# Editing a minibinder against the pEK499-p136 HEPN domain-containing protein

Target sequence: MREAGDAGVPFELIIDGDYIATEPFPGLGVNWTFKVYPEQLRERAQEVVRYTARQAIVEISDAMWRYALASDLKRSDESEPAVVLLRALRNAYAHRRDDWAFGKAELPLRWRQLDLVPGMQGLPVSETIFLNEQLLLINDAIYLLDPDSTLTRQVHR

Starting binder: SLSELEQLVRAIAAFKQKNDSVEEVLRIARRIVDGNDDDDDDDDVLLFLLHPLFQALIRQFRKNRRKNDPKSHLEFIQNVSIILFFQFRVVSR

Structure prediction before any mutation:
Amino acid sequence: MREAGDAGVPFELIIDGDYIATEPFPGLGVNWTFKVYPEQLRERAQEVVRYTARQAIVEISDAMWRYALASDLKRSDESEPAVVLLRALRNAYAHRRDDWAFGKAELPLRWRQLDLVPGMQGLPVSETIFLNEQLLLINDAIYLLDPDSTLTRQVHR
Amino acid sequence: SLSELEQLVRAIAAFKQKNDSVEEVLRIARRIVDGNDDDDDDDDVLLFLLHPLFQALIRQFRKNRRKNDPKSHLEFIQNVSIILFFQFRVVSR
């Protein structure tokens, strides 16, 4: 609103120097200044969310595995569709690829409304599963691992 | 509003310094989103500001993972999932 008349004129977003953990070289200790054109602000924000989500999916997947080990929980059935899908998603993001690879999983499988078929292999992850579905996938995988889990803080839509 | 965005930055900094609850950060973030019209740039700036919070959470997880504490792992999963879901809600408006 305050920027409505300033199309094509960038404005600065100043973030305190505490924003140093996202750099390839952590510990620089510099204040961050973003120069963003008002008409691009939403697109840039969505890019940051997508980037952050990819990193977070990898870390959550690793944390789930560590939680299972630390809790002495029985491993989930590796043929479960949610487990197969989450592993493939995590591997795609961890290796900075945007393509499905299901390895030795026996296909076809079905997770909710998504059919996991051999024809999916090699197709872009970004075109088949979106952030809301990735969040559902995490929840389904946690439920299979620990049905008594108290992960009740997720916001229902 | 600029004042609410400053409150958010301070809450994130407090989390990073004292390992306070993510809930305070999220409470302020929800207030910002609930108080804004659809065209408000504050929502988009808020999305940028949540990035340092993610990085702090991930750094903390990586630092503490050798402790093999299941409560710590669960808290990490909960906190990151809640923030991701919140971000999706904002992006979808």

All structures and changes in binding described here were computed, not measured.

## Design 1: V9->K

V9, in binder helix 1, had no lasting target contact. V9->K was predicted to leave the binder holding the target far less tightly.

K9 found no partner either, but the binder sat differently. The contacts did not explain the loss; a charge may have disturbed the binder's own packing. The starting binder remained the baseline.

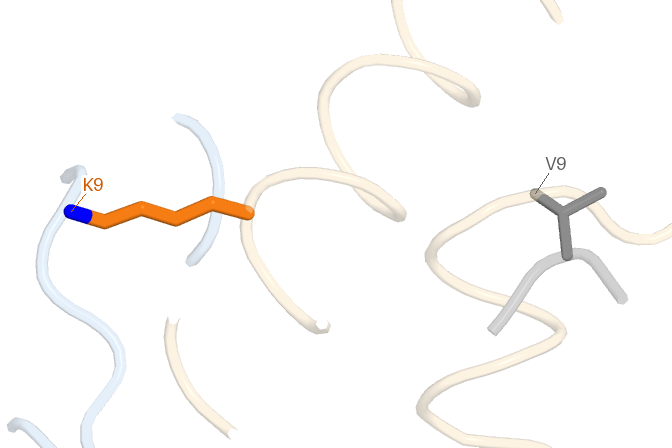
V9->K, with the old binder overlaid on the new pose, the old side chain gray and the new orange; target residues, blue elsewhere, are too distant to appear. In every panel, a dashed line is a polar contact in that particular model; the description keeps to bonds found in a majority of the models.

## Design 2: R30->K, V45->T, I82->L

Binder R30 had no stable target partner, while V45 grazed target L13 and I82 grazed target Q154. The prediction for these edits: essentially no change in binding.

The binder shifted, with L82 against target V155, T45 brushing target M1 and K30 unengaged. These similar-sized replacements at marginal positions probably changed too little to matter, and none was kept.

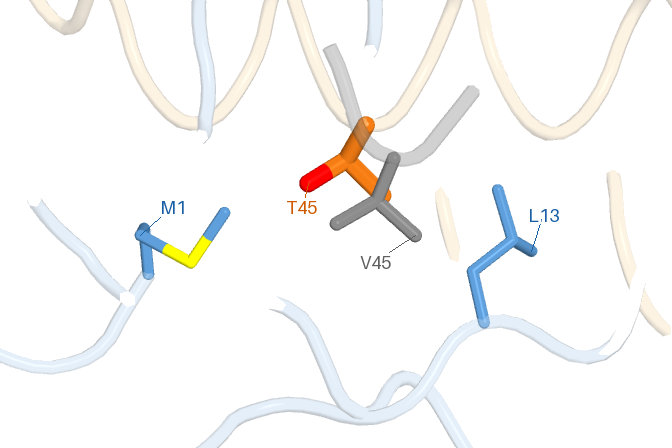
V45->T with target M1 and L13.

## Design 3: F54->H, L84->F, F85->N

Binder F54 lay against target T52, L84 against target A53, A56 and L135, and F85 against target L135, V155 and R157. My read of the prediction: probably a large loss in affinity.

H54 hydrogen-bonded to target T52 and F84 reached target L131 and I138, but N85 only skimmed target L135. Crowding at 84 or lost aromatic surface at 54 and 85 could have been responsible. The baseline stood.

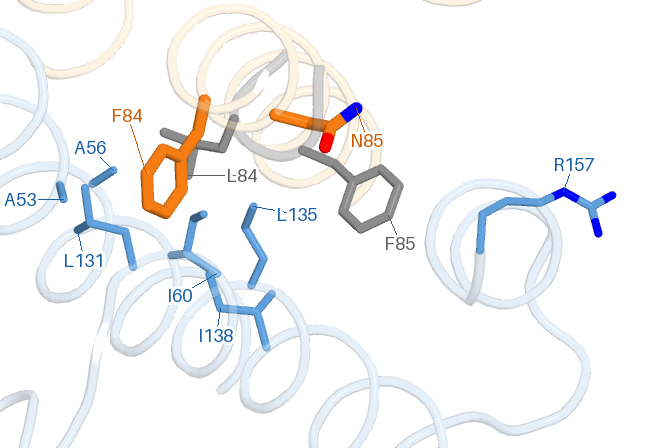
L84->F and F85->N with target A53, L131, L135, I138 and R157.

## Design 4: H51->F, F85->Y, F88->Y

Binder H51 touched target Y19, V48 and Y51 and hydrogen-bonded to T52. Binder F85 met target L135, V155 and R157, while F88 met target L131 and N132. Together, the edits were predicted to tighten binding.

F51 kept target V48 and Y51, Y85 hydrogen-bonded to the backbone of target V155, and Y88 added target L135. Phenylalanine may have suited its nonpolar neighbors, while tyrosine offered a hydroxyl without sacrificing a ring. No edit could be credited alone, and all three entered the baseline.

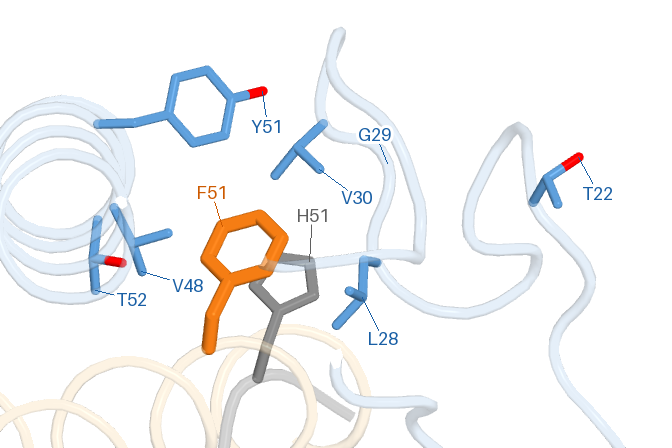
H51->F with target V48, Y51 and T52.

## Design 5: R62->K

Binder R62 formed a salt bridge with target E59. The computed result of R62->K: about the same binding.

K62 preserved the bridge, suggesting that either positive side chain could serve. The baseline kept arginine.

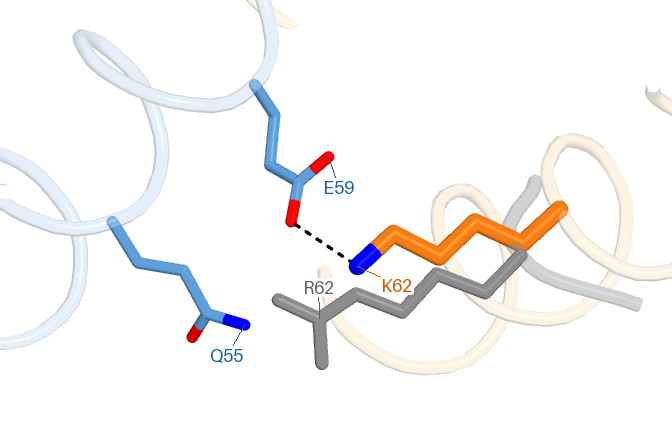
R62->K with target Q55 and E59.

## Design 6: Q17->Y

Q17, in binder helix 1, made no persistent target contact. I read Q17->Y as a steep drop in predicted affinity.

Y17 made none either, although the binder moved. The contacts offered no explanation, and the edit was dropped.

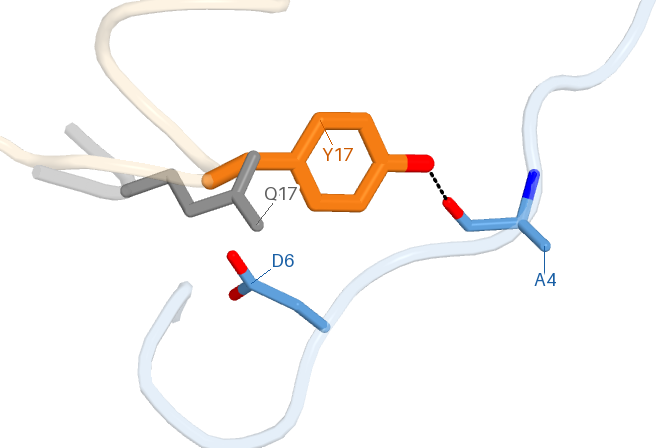
Q17->Y near target A4 and D6, with the old binder overlaid on the new pose.

## Design 7: D44->S

Binder D44 touched target L41, R42 and A45, forming a salt bridge with R42. D44->S was expected to leave binding about as tight.

S44 retained only target L41, while binder S81 gained target V155. The bridge appeared dispensable, perhaps because water competes for exposed charges. The baseline kept D44.

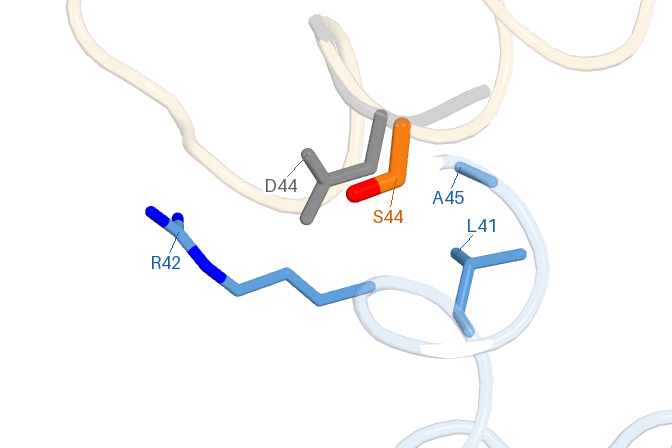
D44->S with target L41, R42 and A45.

## Design 8: F48->V

Binder F48 rested against target L13, V36 and V48. The modelled effect of F48->V: no appreciable change in binding.

The binder resettled, placing the valine against target F34, R44 and A45, and binder V9 and P52 against target W32. These contacts may have offset the missing ring. The edit was not kept.

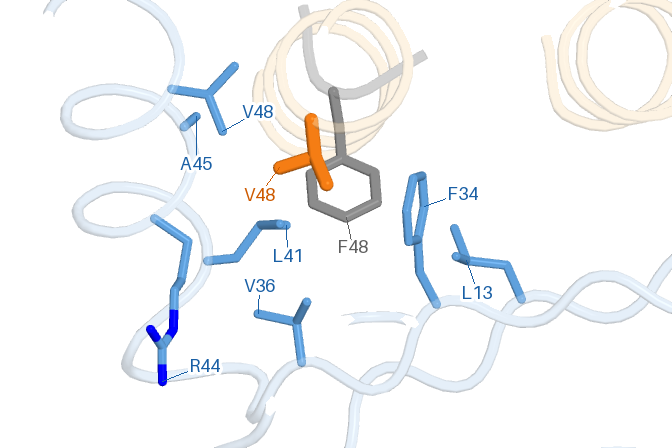
F48->V with target L13, F34, V36, R44, A45 and V48.

## Design 9: A13->M

A13, in binder helix 1, lightly brushed target D16 and G17. My read on A13->M: probably no real difference in predicted affinity.

M13 only grazed target E23, so the longer side chain apparently found no pocket to fill. The baseline was unchanged.

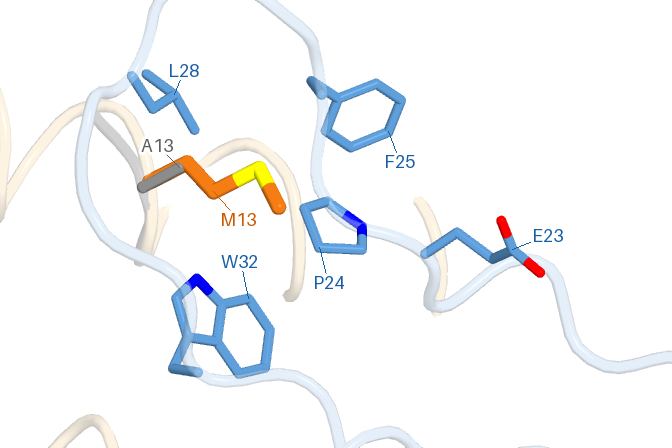
A13->M near target E23, F25 and W32, with the old binder overlaid on the new pose.

## Design 10: R65->Y

Binder R65 just reached target R66, another positive residue. R65->Y was predicted to leave the binder's grip much the same.

Y65 leaned on target R66. Removing the like charge probably offered little because the original contact was so slight. R65 stayed.

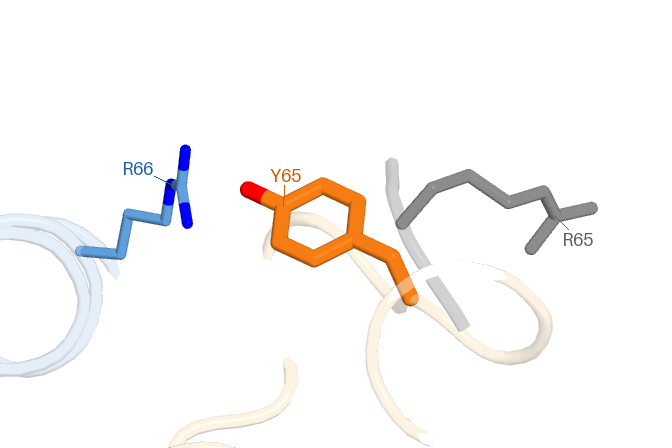
R65->Y with target R66.

## Design 11: Y85->W

Binder Y85 lay against target V155 and hydrogen-bonded to its backbone. The prediction for Y85->W: neither a better nor a worse binder.

W85 met target L135 and bonded to the backbone of target R157, while binder Y88 lost target L135. This looked like an even trade, and Y85 stayed.

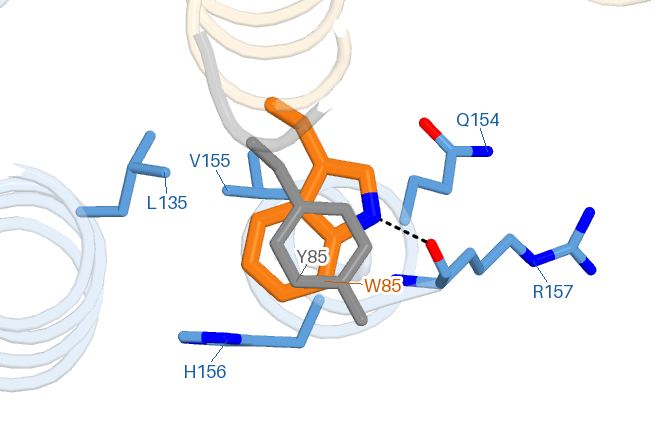
Y85->W with target L135, V155 and R157.

## Design 12: P52->D

P52, in binder helix 3, sat against target I15. I read the prediction for P52->D as a probable gain in affinity.

D52 still touched target I15 and formed no salt bridge with the target. As the binder shifted, its H73 gained target A63 and its L74 gained target D146 and S149, though other contacts lapsed. Proline lacks the backbone hydrogen that helices bond through, so removing it may have let the helix settle better. This design became the baseline.

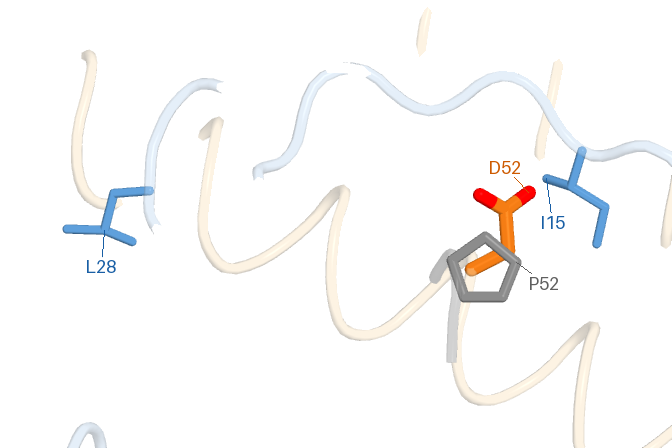
P52->D with target I15 and L28.

## Design 13: F48->A, I58->K, Y85->F

Binder F48 now nestled among target L13, F34, L41, R44, A45 and V48. Binder I58 met target Q55 and E59, and Y85 met target L135, L151 and V155. The edits were predicted to loosen binding greatly.

A48 touched only target F11, K58 formed no bridge to target E59, and F85 merely skimmed target L135. Thinner packing on helices 3 and 4 was the likely cause, though no single edit could be blamed. All were discarded.

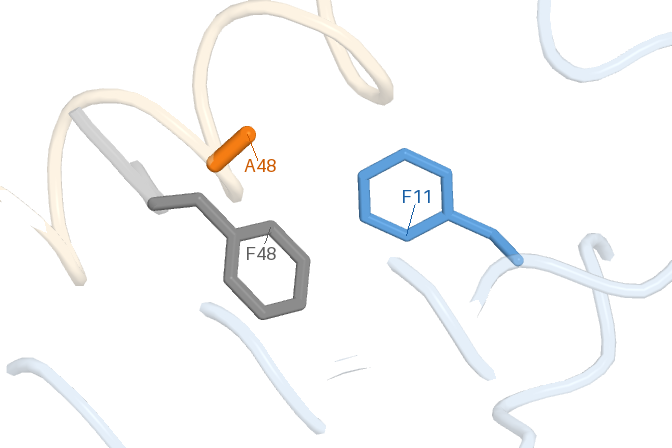
F48->A with target F11, the old binder overlaid on the new pose.

## Design 14: V91->A

V91, near the binder's C-terminus, made glancing contact with target V49. The computed outcome of V91->A: binding much as before.

A91 brushed target Q46 and V49, suggesting a peripheral position with little to lose. The baseline kept valine.

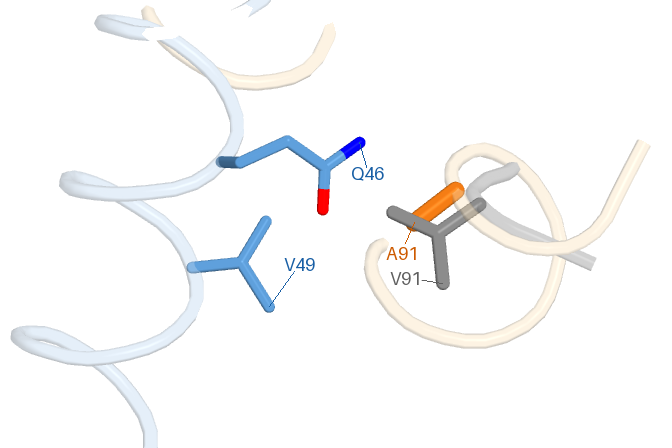
V91->A with target Q46 and V49.

## Design 15: D44->N, F61->L, F76->P

Binder D44 paired with target R42, F61 had no consistent partner, and F76 covered target E59 and A63. My read on this trio: a loss in predicted affinity.

N44 kept only target L41, L61 gained target A63, and P76 lost contact. Since serine at 44 had shed the salt bridge harmlessly, proline within helix 4 was the likelier cause. The baseline held.

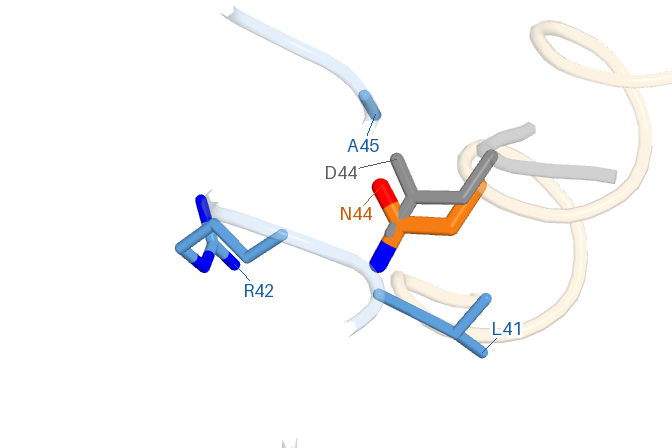
D44->N with target L41, R42 and A45.

## Design 16: L2->E, F54->L, V80->T

Binder L2 grazed target E3, F54 spanned target T52, Q55 and A56, and V80 met target A56 and I60. These edits were expected to leave the binder less tightly bound.

E2 disengaged, L54 reached only target T52, and T80 kept both neighbors. Reduced coverage at 54, or a hydroxyl in the nonpolar site at 80, may have contributed. None was retained.

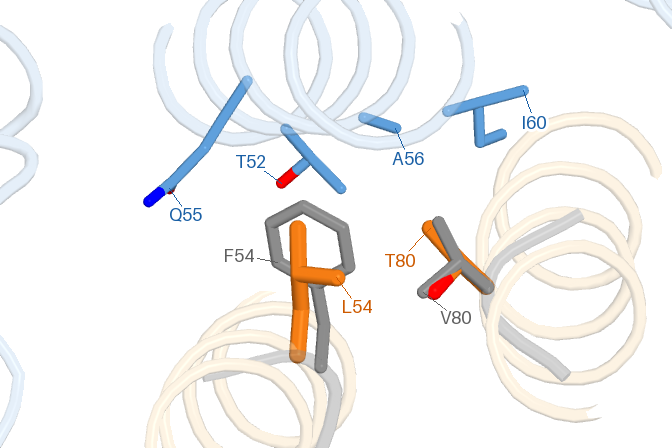
F54->L and V80->T with target T52, Q55, A56 and I60.

## Design 17: L47->E, Q55->M, F76->I

Binder L47 touched target A45 and V49, binder Q55 hydrogen-bonded to target Q55, and F76 covered target E59 and A63. The prediction: a worse binder.

E47 placed a charge against the same nonpolar residues, M55 lost the hydrogen bond, and I76 scarcely reached target A63. Any of these could have mattered, and the baseline stood.

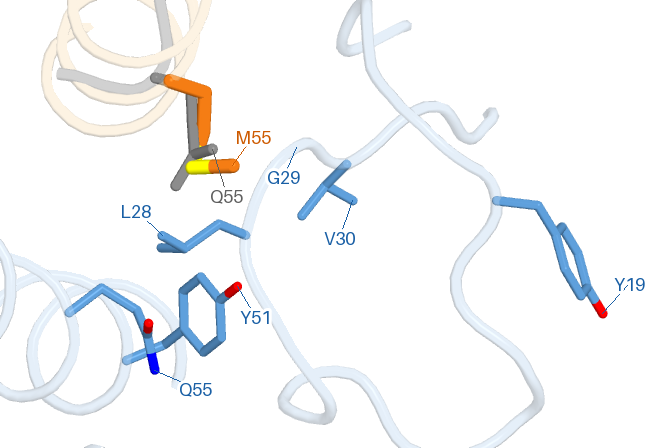
Binder Q55->M with target Y19, Y51 and Q55.

## What the predictions favor

The best design was design 12, carrying H51->F, P52->D, F85->Y and F88->Y.

Its sequence: SLSELEQLVRAIAAFKQKNDSVEEVLRIARRIVDGNDDDDDDDDVLLFLLFDLFQALIRQFRKNRRKNDPKSHLEFIQNVSIILYFQYRVVSR

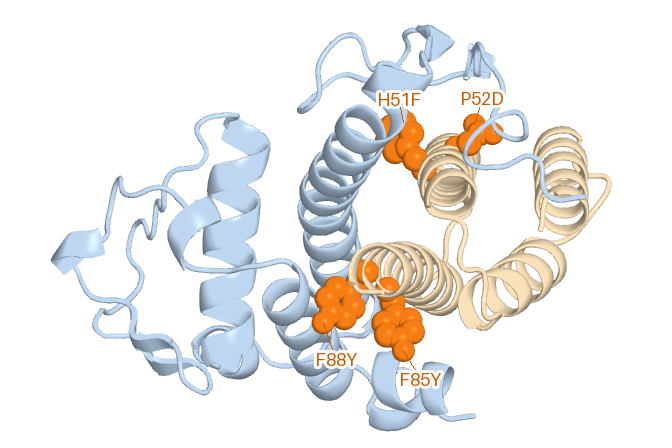
The final complex, with the target pale blue, the binder pale orange and the edited side chains as orange spheres.

The predictions favor a largely nonpolar face on binder helices 3 and 4. On helix 3, that means L47 against target A45 and V49, hydrophobic residues at 48 and 51 near target F34, and phenylalanine at 54 over target T52. Aspartate is preferred to proline at binder position 52.

On helix 4, they favor F76, I77, V80 and L84 along the target helix from T52 to M64, with aromatic residues at 85 and 88 around target L135. Tyrosine and tryptophan fared alike at 85. Polar contacts complete the face: binder Q55 pairs with target Q55, and arginine or lysine at 62 with target E59. The salt bridge from binder D44 appeared optional.

The predictions argue against lysine at binder position 9 and tyrosine at 17, even though neither engaged the target. Less certainly, because these edits came in groups, they disfavor alanine at 48, asparagine at 85, replacing F54 or F76, and putting charged or polar groups at 47, 58 or 80.